The target was a bacterial adenylyl-sulfate kinase, an enzyme of sulfate assimilation.

Target sequence: MSFCLWLTGLPGSGKSTILRELAAMLASSGISAVSLSLDNIRKVITPEPRYTEEERAIVYRSLALMAKLLVMEGGKNVIIDATANRREYRDLARVLIPEFAEIYIRCPIETCEKREARRLGQPVEHDLYRHALDGTLKGGLPGISAPYEEPEHPEVVVRSDLLSPRESAKRIMAHIESRWPRQTQEKEKTC

The starting design was a 65-residue minibinder: MKSIEKEIERLLEEFFKTGNSDFLDAFLEFFRKFYKSGNFKDFNKVFKMFDSLFYKFYLKRKKKR

Here is the predicted structure of the unmutated complex.
Amino acid sequence: MSFCLWLTGLPGSGKSTILRELAAMLASSGISAVSLSLDNIRKVITPEPRYTEEERAIVYRSLALMAKLLVMEGGKNVIIDATANRREYRDLARVLIPEFAEIYIRCPIETCEKREARRLGQPVEHDLYRHALDGTLKGGLPGISAPYEEPEHPEVVVRSDLLSPRESAKRIMAHIESRWPRQTQEKEKTC
Amino acid sequence: MKSIEKEIERLLEEFFKTGNSDFLDAFLEFFRKFYKSGNFKDFNKVFKMFDSLFYKFYLKRKKKR
């Protein structure tokens, strides 16, 4: 049984680090997964991006459709690594893919700002991050072009400000093992 | 639109035959060509056509099982 996970969260929430830990846990459990990142899809579909809503819709709908194909017929487990500020894009994947889980990497905005400042090598001094997220910053920040809409019914929430990346990945792994147990696939060989 | 439909059918036929990860590249290139053509208004039609054709192939595959 193949599944799709969508990891969502604010920039600076620790999503990439948690994904790295999760990938290692999946591998050591013998579970292979294809990672679909927004950047890789944008590089191919819209190599000269203008970041319009029409362009964003094309990219995210293509992403969701690709994940559907890979999970439902391709026999692949898929991890979507994209914030996708609009809830509608994440909800599309939920509708298209029956074996789907939305993973919310929840982190207070102040913590996300500090982490993002460290990553960029400079302090966040002008509330630019916060205004990008609420849609009041003219032009937005790279990777933040619209207000972030929190998941309404995520299957998993991890507080990345309270848990280590490994602890967060363990919580996600536990959900995977509970909902899509590998032992179910082995029952066909009970002779 | 009919030529687009035939191209989608060819992509899906190869995908259902092989399940090959090379499908990812072909899938992305299909949508890149569509985006490059500038026909954004038709994208929703193409998206729905792709999904509808996938469903037909998927049902056929399940019946063969």

The site on the target was mostly helical. Ile41, Val44, Ile45, Ile58, Leu65, Met66, Leu69, Leu70 and Met72 formed a hydrophobic surface, accompanied by the charged Glu54, Glu55, Arg61, Lys68 and Glu73. The binder met it with three helices. Each variant was made by swapping residues in the template, meaning the best design up to that point. All structures and effects came from computation, and none were measured by experiment.

The first variant combined Asn20→Thr and Arg61→Lys. The binder's Asn20 lay in a loop with no lasting target contact, while its Arg61, in helix 3, formed a salt bridge with target Glu73. The variant's affinity was estimated to be higher than that of the starting design, and it became the template. Lys61 kept the salt bridge and Thr20 made no consistent contact, so the contacts did not explain the gain.

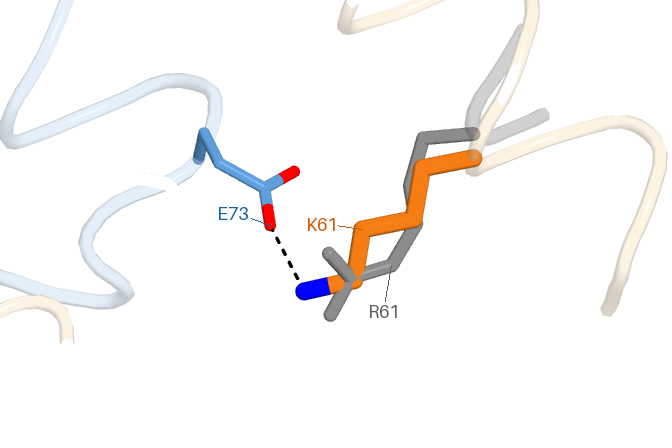
Arg61→Lys beside target Glu73, with the old side chain in gray, the new one in orange and the target residue in blue. The close-ups each come from a single predicted structure, whose polar contacts are dashed; the text follows the consensus of the predictions, so the two can differ.

Phe27→Met, Phe43→Asp and Phe54→Ile were made together. Phe27 in helix 2 had touched target Ser62, Leu65, Met66 and Leu69. In helix 3, Phe43 had touched target Ile58 and Arg61, and Phe54 target Lys68, Leu69, Met72 and Glu73. The swaps seemed to leave predicted affinity far lower. Met27 kept only target Leu65 and Met66, Ile54 met target Leu65 and Leu69, and binder Lys61 lost its salt bridge. A new bridge from Asp43 to target Arg61 apparently could not make up for three missing rings.

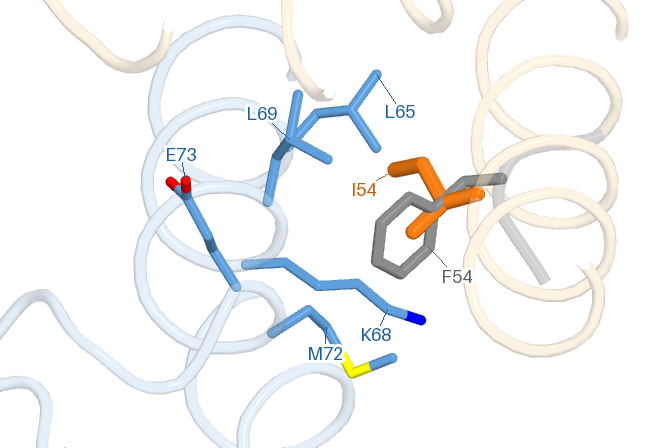
Phe54→Ile with target Leu65, Lys68, Leu69, Met72 and Glu73.

Phe54→Leu changed only the ring that spanned target Lys68, Leu69, Met72 and Glu73. Given this swap, binding was expected to be greatly diminished. Leucine reached just the first two, and binder Tyr58 also lost contact with target Met72. Covering this end of the site probably took the breadth of the ring.

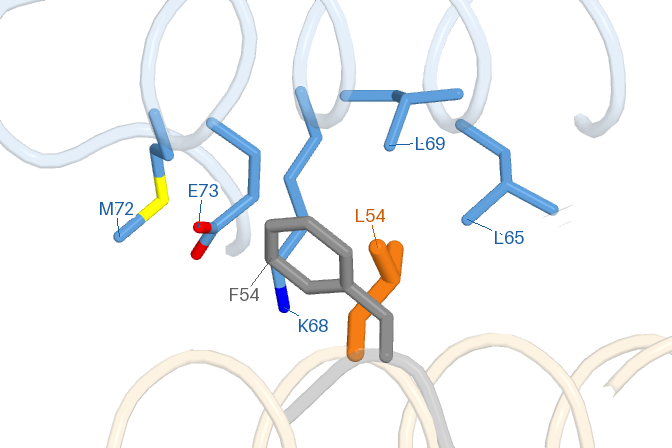
Phe54→Leu with target Lys68, Leu69, Met72 and Glu73.

Phe47→Tyr and Tyr58→Trp both lay in helix 3, where Phe47 had rested against target Arg61, Leu65 and Leu92, and Tyr58 against target Met72. Incorporating them was predicted to reduce affinity sharply. Both new rings kept those partners, but binder Phe15, Phe23 and Phe27 lost some packing. Extra bulk, or a hydroxyl in greasy surroundings, may have disturbed the fit.

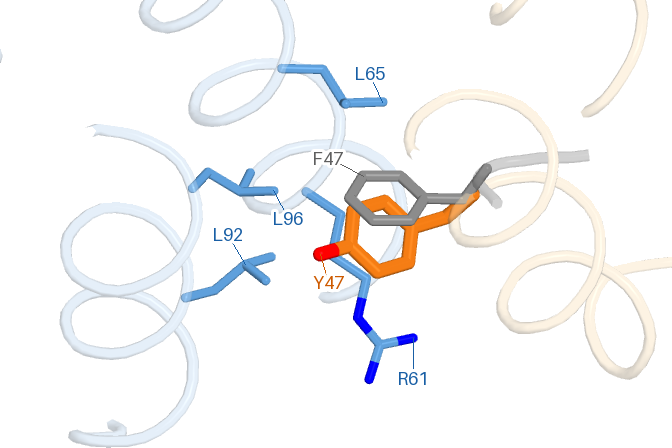
Phe47→Tyr among target Arg61, Leu65, Leu92 and Leu96.

Another variant carried Phe15→Val, Leu28→Phe and Arg32→Ser. Phe15 in helix 1 had covered target Leu69, Glu73 and Gly74. In helix 2, Leu28 and Arg32 had shared target Val44 and Ile45, with Leu28 also reaching target Ile41 and Met66. Affinity was estimated to be far below the template's. The binder could not be placed reliably on the target, leaving no contacts from which to apportion the loss.

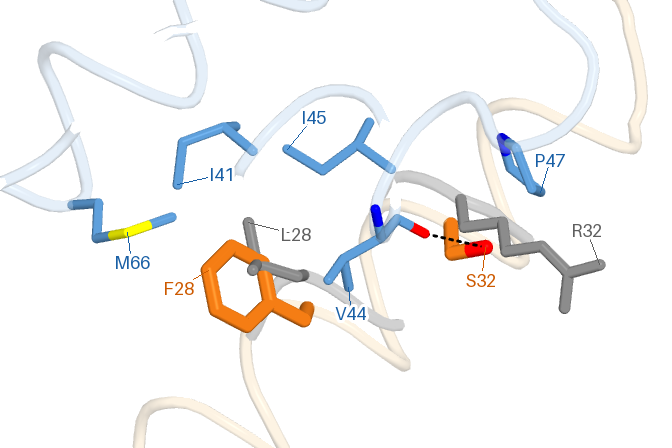
Leu28→Phe and Arg32→Ser near target Ile41, Val44, Ile45 and Met66.

Phe16→His replaced a helix 1 ring that lay against target Glu73. This appeared to leave computed affinity much lower. Histidine hydrogen-bonded to the glutamate instead of packing against it. A bond that competes with water was probably a poor trade for nonpolar cover.

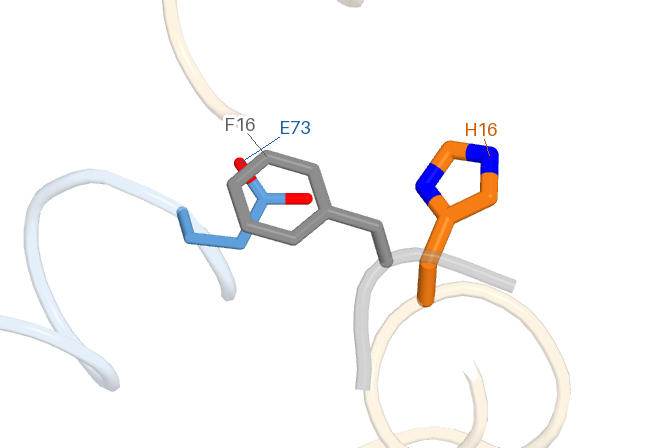
Phe16→His beside target Glu73.

Tyr58→Trp was then made alone, at the helix 3 position touching target Met72. With this swap, the model expected essentially unaltered binding, and the template was kept. The larger ring found no partner beyond that methionine. This suggested that Phe47→Tyr, alone or in combination, had caused the earlier pair's loss.

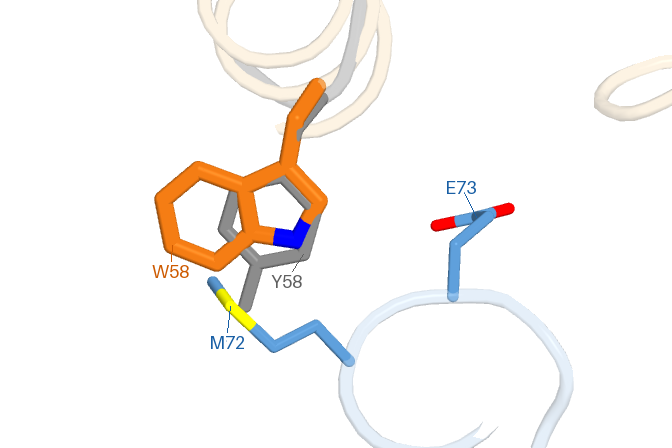
Tyr58→Trp beside target Met72 and Glu73.

Phe27→Tyr added a hydroxyl to the helix 2 ring that sat on target Ser62, Leu65, Met66 and Leu69. Incorporating it was predicted to boost affinity, and this variant became the template. Tyr27 gave up target Leu69 but kept its other partners and hydrogen-bonded to the backbone of target Ser62 and Met66. The likely benefit was a polar anchor gained while most of the ring's packing survived.

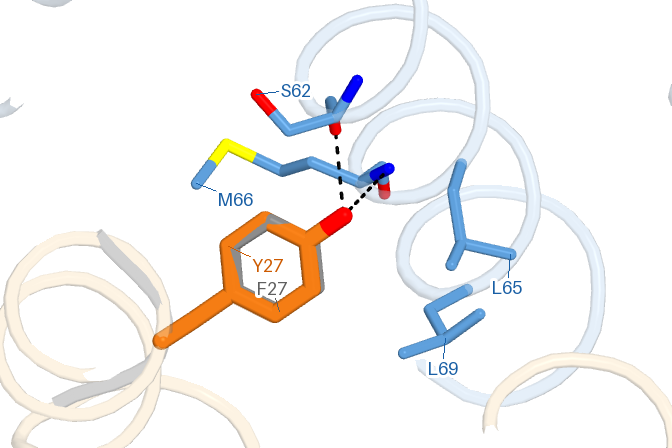
Phe27→Tyr with target Ser62, Leu65, Met66 and Leu69.

Phe50→Leu shortened a helix 3 side chain that touched target Leu65. The variant's affinity was estimated to be far lower than that of the new template. No dependable bound structure emerged. Given its modest contact with the target, the ring may also have supported the binder's own helical bundle.

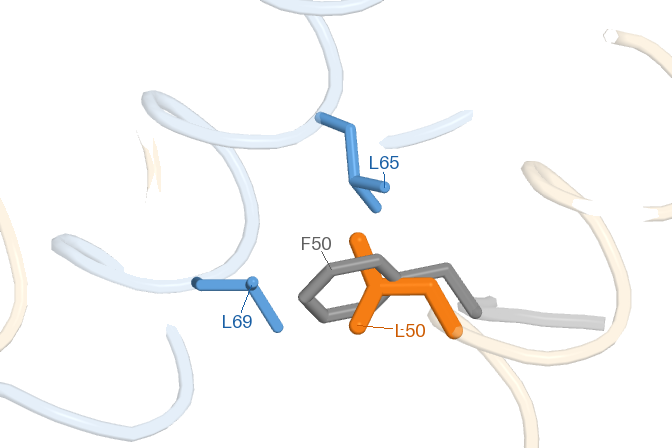
Phe50→Leu near target Leu65 and Leu69.

Phe40→Leu was paired with Phe50→Gln. Phe40, early in helix 3, had touched target Glu54 and Ile58, and Phe50 target Leu65. The pair seemed to leave modelled affinity much lower, and the binder's placement was again uncertain. The result fitted a need for the ring at binder position 50, but said little about Leu40.

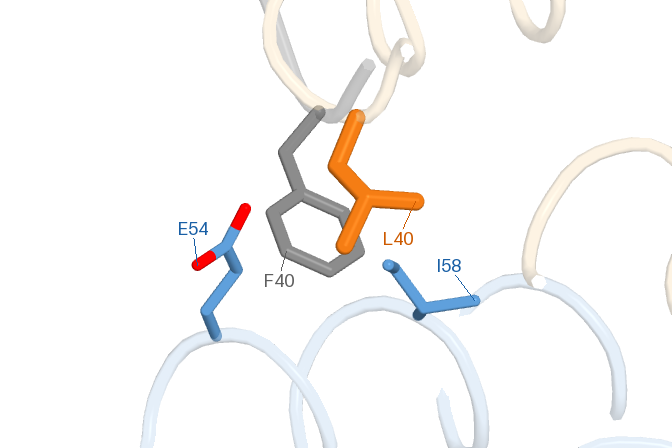
Phe40→Leu near target Glu54 and Ile58.

Phe16→Tyr came with Tyr35→Met. Phe16 had lain against target Glu73, while Tyr35 in helix 2 had touched target Thr46, Glu55 and Ile58, hydrogen-bonding to that glutamate. Given both swaps, binding was expected to be severely diminished. Met35 lost the hydrogen bond but kept the packing and added target Ile45. Tyr16, like histidine before it, traded packing on target Glu73 for a hydrogen bond, which made it a plausible, though not isolated, cause.

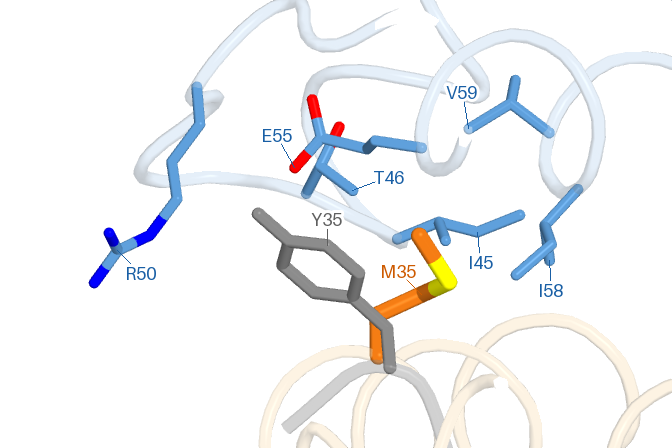
Tyr35→Met with target Ile45, Thr46, Glu55 and Ile58.

Leu24→Ile, Tyr35→Trp and Phe43→Trp were combined. Leu24 in helix 2 had touched target Met66 and Leu70, Tyr35 target Thr46, Glu55 and Ile58, and Phe43 target Ala57, Ile58 and Arg61. Incorporating all three was predicted to reduce affinity. Ile24 kept its partners, and Trp35 added target Glu54 while losing the hydrogen bond. Trp43 retained only target Arg61, so it may have been too bulky for its place.

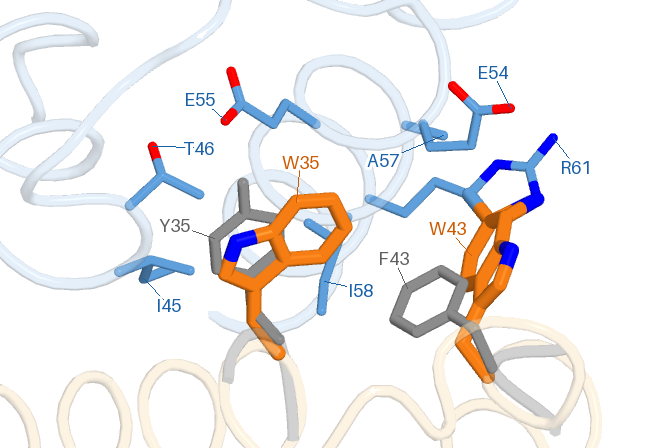
Tyr35→Trp and Phe43→Trp with target Thr46, Glu54, Glu55, Ala57, Ile58 and Arg61.

Phe47→Leu and Phe50→Leu replaced neighboring helix 3 rings that shared target Leu65, with Phe47 also touching target Arg61 and Leu92. The variant's affinity was estimated to be far lower than the template's. Its position on the target was too uncertain to show new contacts. Phe50→Leu alone had done the same, so the effect of Leu47 remained unknown.

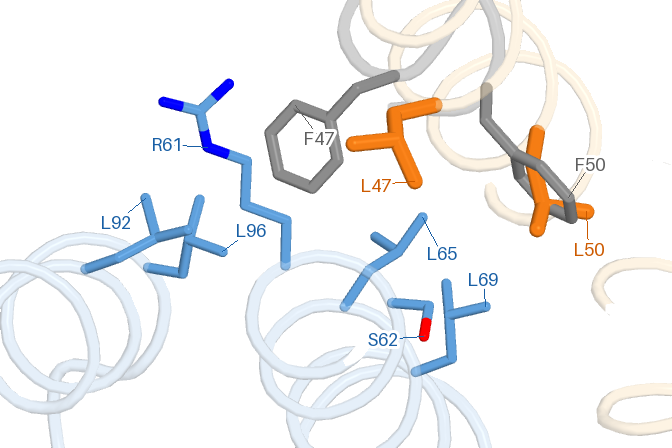
Phe47→Leu and Phe50→Leu near target Arg61, Leu65, Leu69 and Leu92.

Leu28→Gly was made alongside Phe40→Met. Leu28 had nestled among target Ile41, Val44, Ile45 and Met66, and Phe40 had met target Glu54 and Ile58. These swaps appeared to leave predicted affinity lower. Met40 held on to both partners, whereas Gly28 only grazed target Val44 and Ile45. Glycine probably left a gap and may have loosened helix 2, although its effect was not tested separately.

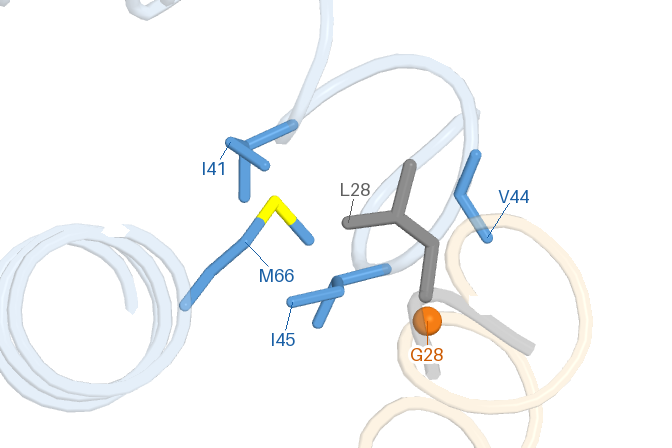
Leu28→Gly with target Ile41, Val44, Ile45 and Met66.

Ser3→Glu was joined by Leu24→Ile and Tyr35→Trp. Ser3 in helix 1 had no regular partner, Leu24 had touched target Met66 and Leu70, and Tyr35 target Thr46, Glu55 and Ile58. Given these swaps, the model expected improved binding, and the variant became the template. Glu3 made no lasting contact and Ile24 kept its partners. Trp35 again reached target Glu54, and its broader face may have outweighed the lost hydrogen bond. The contrast with the earlier trio pointed to Phe43→Trp as the liability there, though Glu3 could also have contributed here.

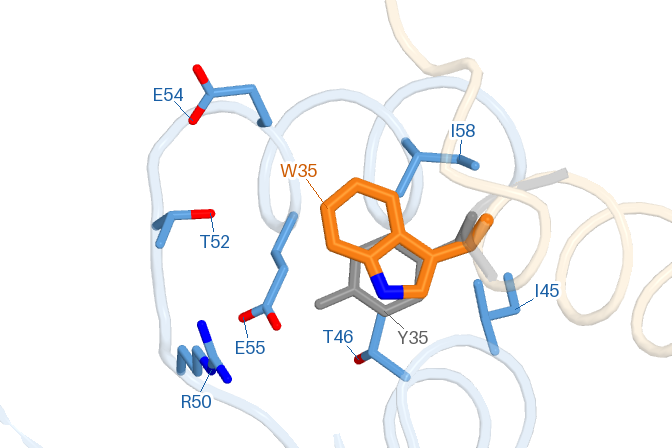
Tyr35→Trp with target Thr46, Glu54, Glu55 and Ile58.

This last variant was the best overall, carrying Ser3→Glu, Asn20→Thr, Leu24→Ile, Phe27→Tyr, Tyr35→Trp and Arg61→Lys. It was predicted to bind far better than the starting design, and its interface was modelled with confidence. In this complex, binder Thr20 rested against target Leu70, Gly74 and Lys76.

Final sequence: MKEIEKEIERLLEEFFKTGTSDFIDAYLEFFRKFWKSGNFKDFNKVFKMFDSLFYKFYLKKKKKR

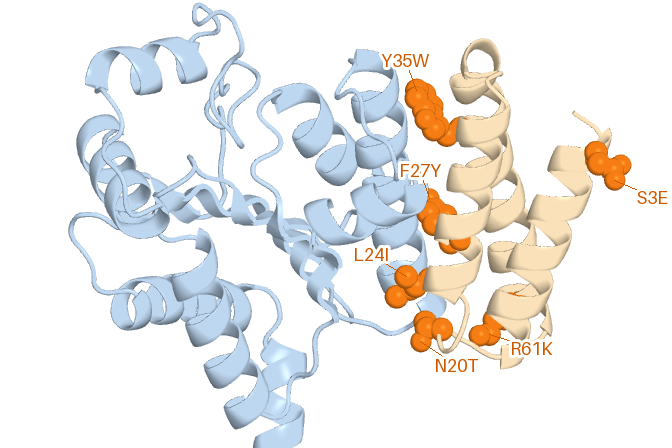
The final complex, with the target in pale blue, the binder in pale orange and the side chains that differ from the start as orange spheres.

Overall, the predictions favored a binder that covered the target's hydrophobic surface with closely fitted rings from helices 2 and 3. Single swaps gave the clearest evidence: phenylalanine was preferred at binder positions 16, 50 and 54, and tyrosine at 27, where its hydroxyl could reach the target's backbone. Combined swaps more tentatively supported the binder's Phe43 and Phe47, tryptophan at 35, and medium-sized aliphatic side chains at 24 and 28. The best design also kept salt bridges from binder Asp51 and Lys61 to target Lys68 and Glu73. The predictions argued against replacing the rings at 50 and 54 with smaller side chains, and against trading packing for a hydrogen bond at 16. Less certainly, they disfavored a hydroxyl at 47, tryptophan at 43, and either glycine or phenylalanine at 28.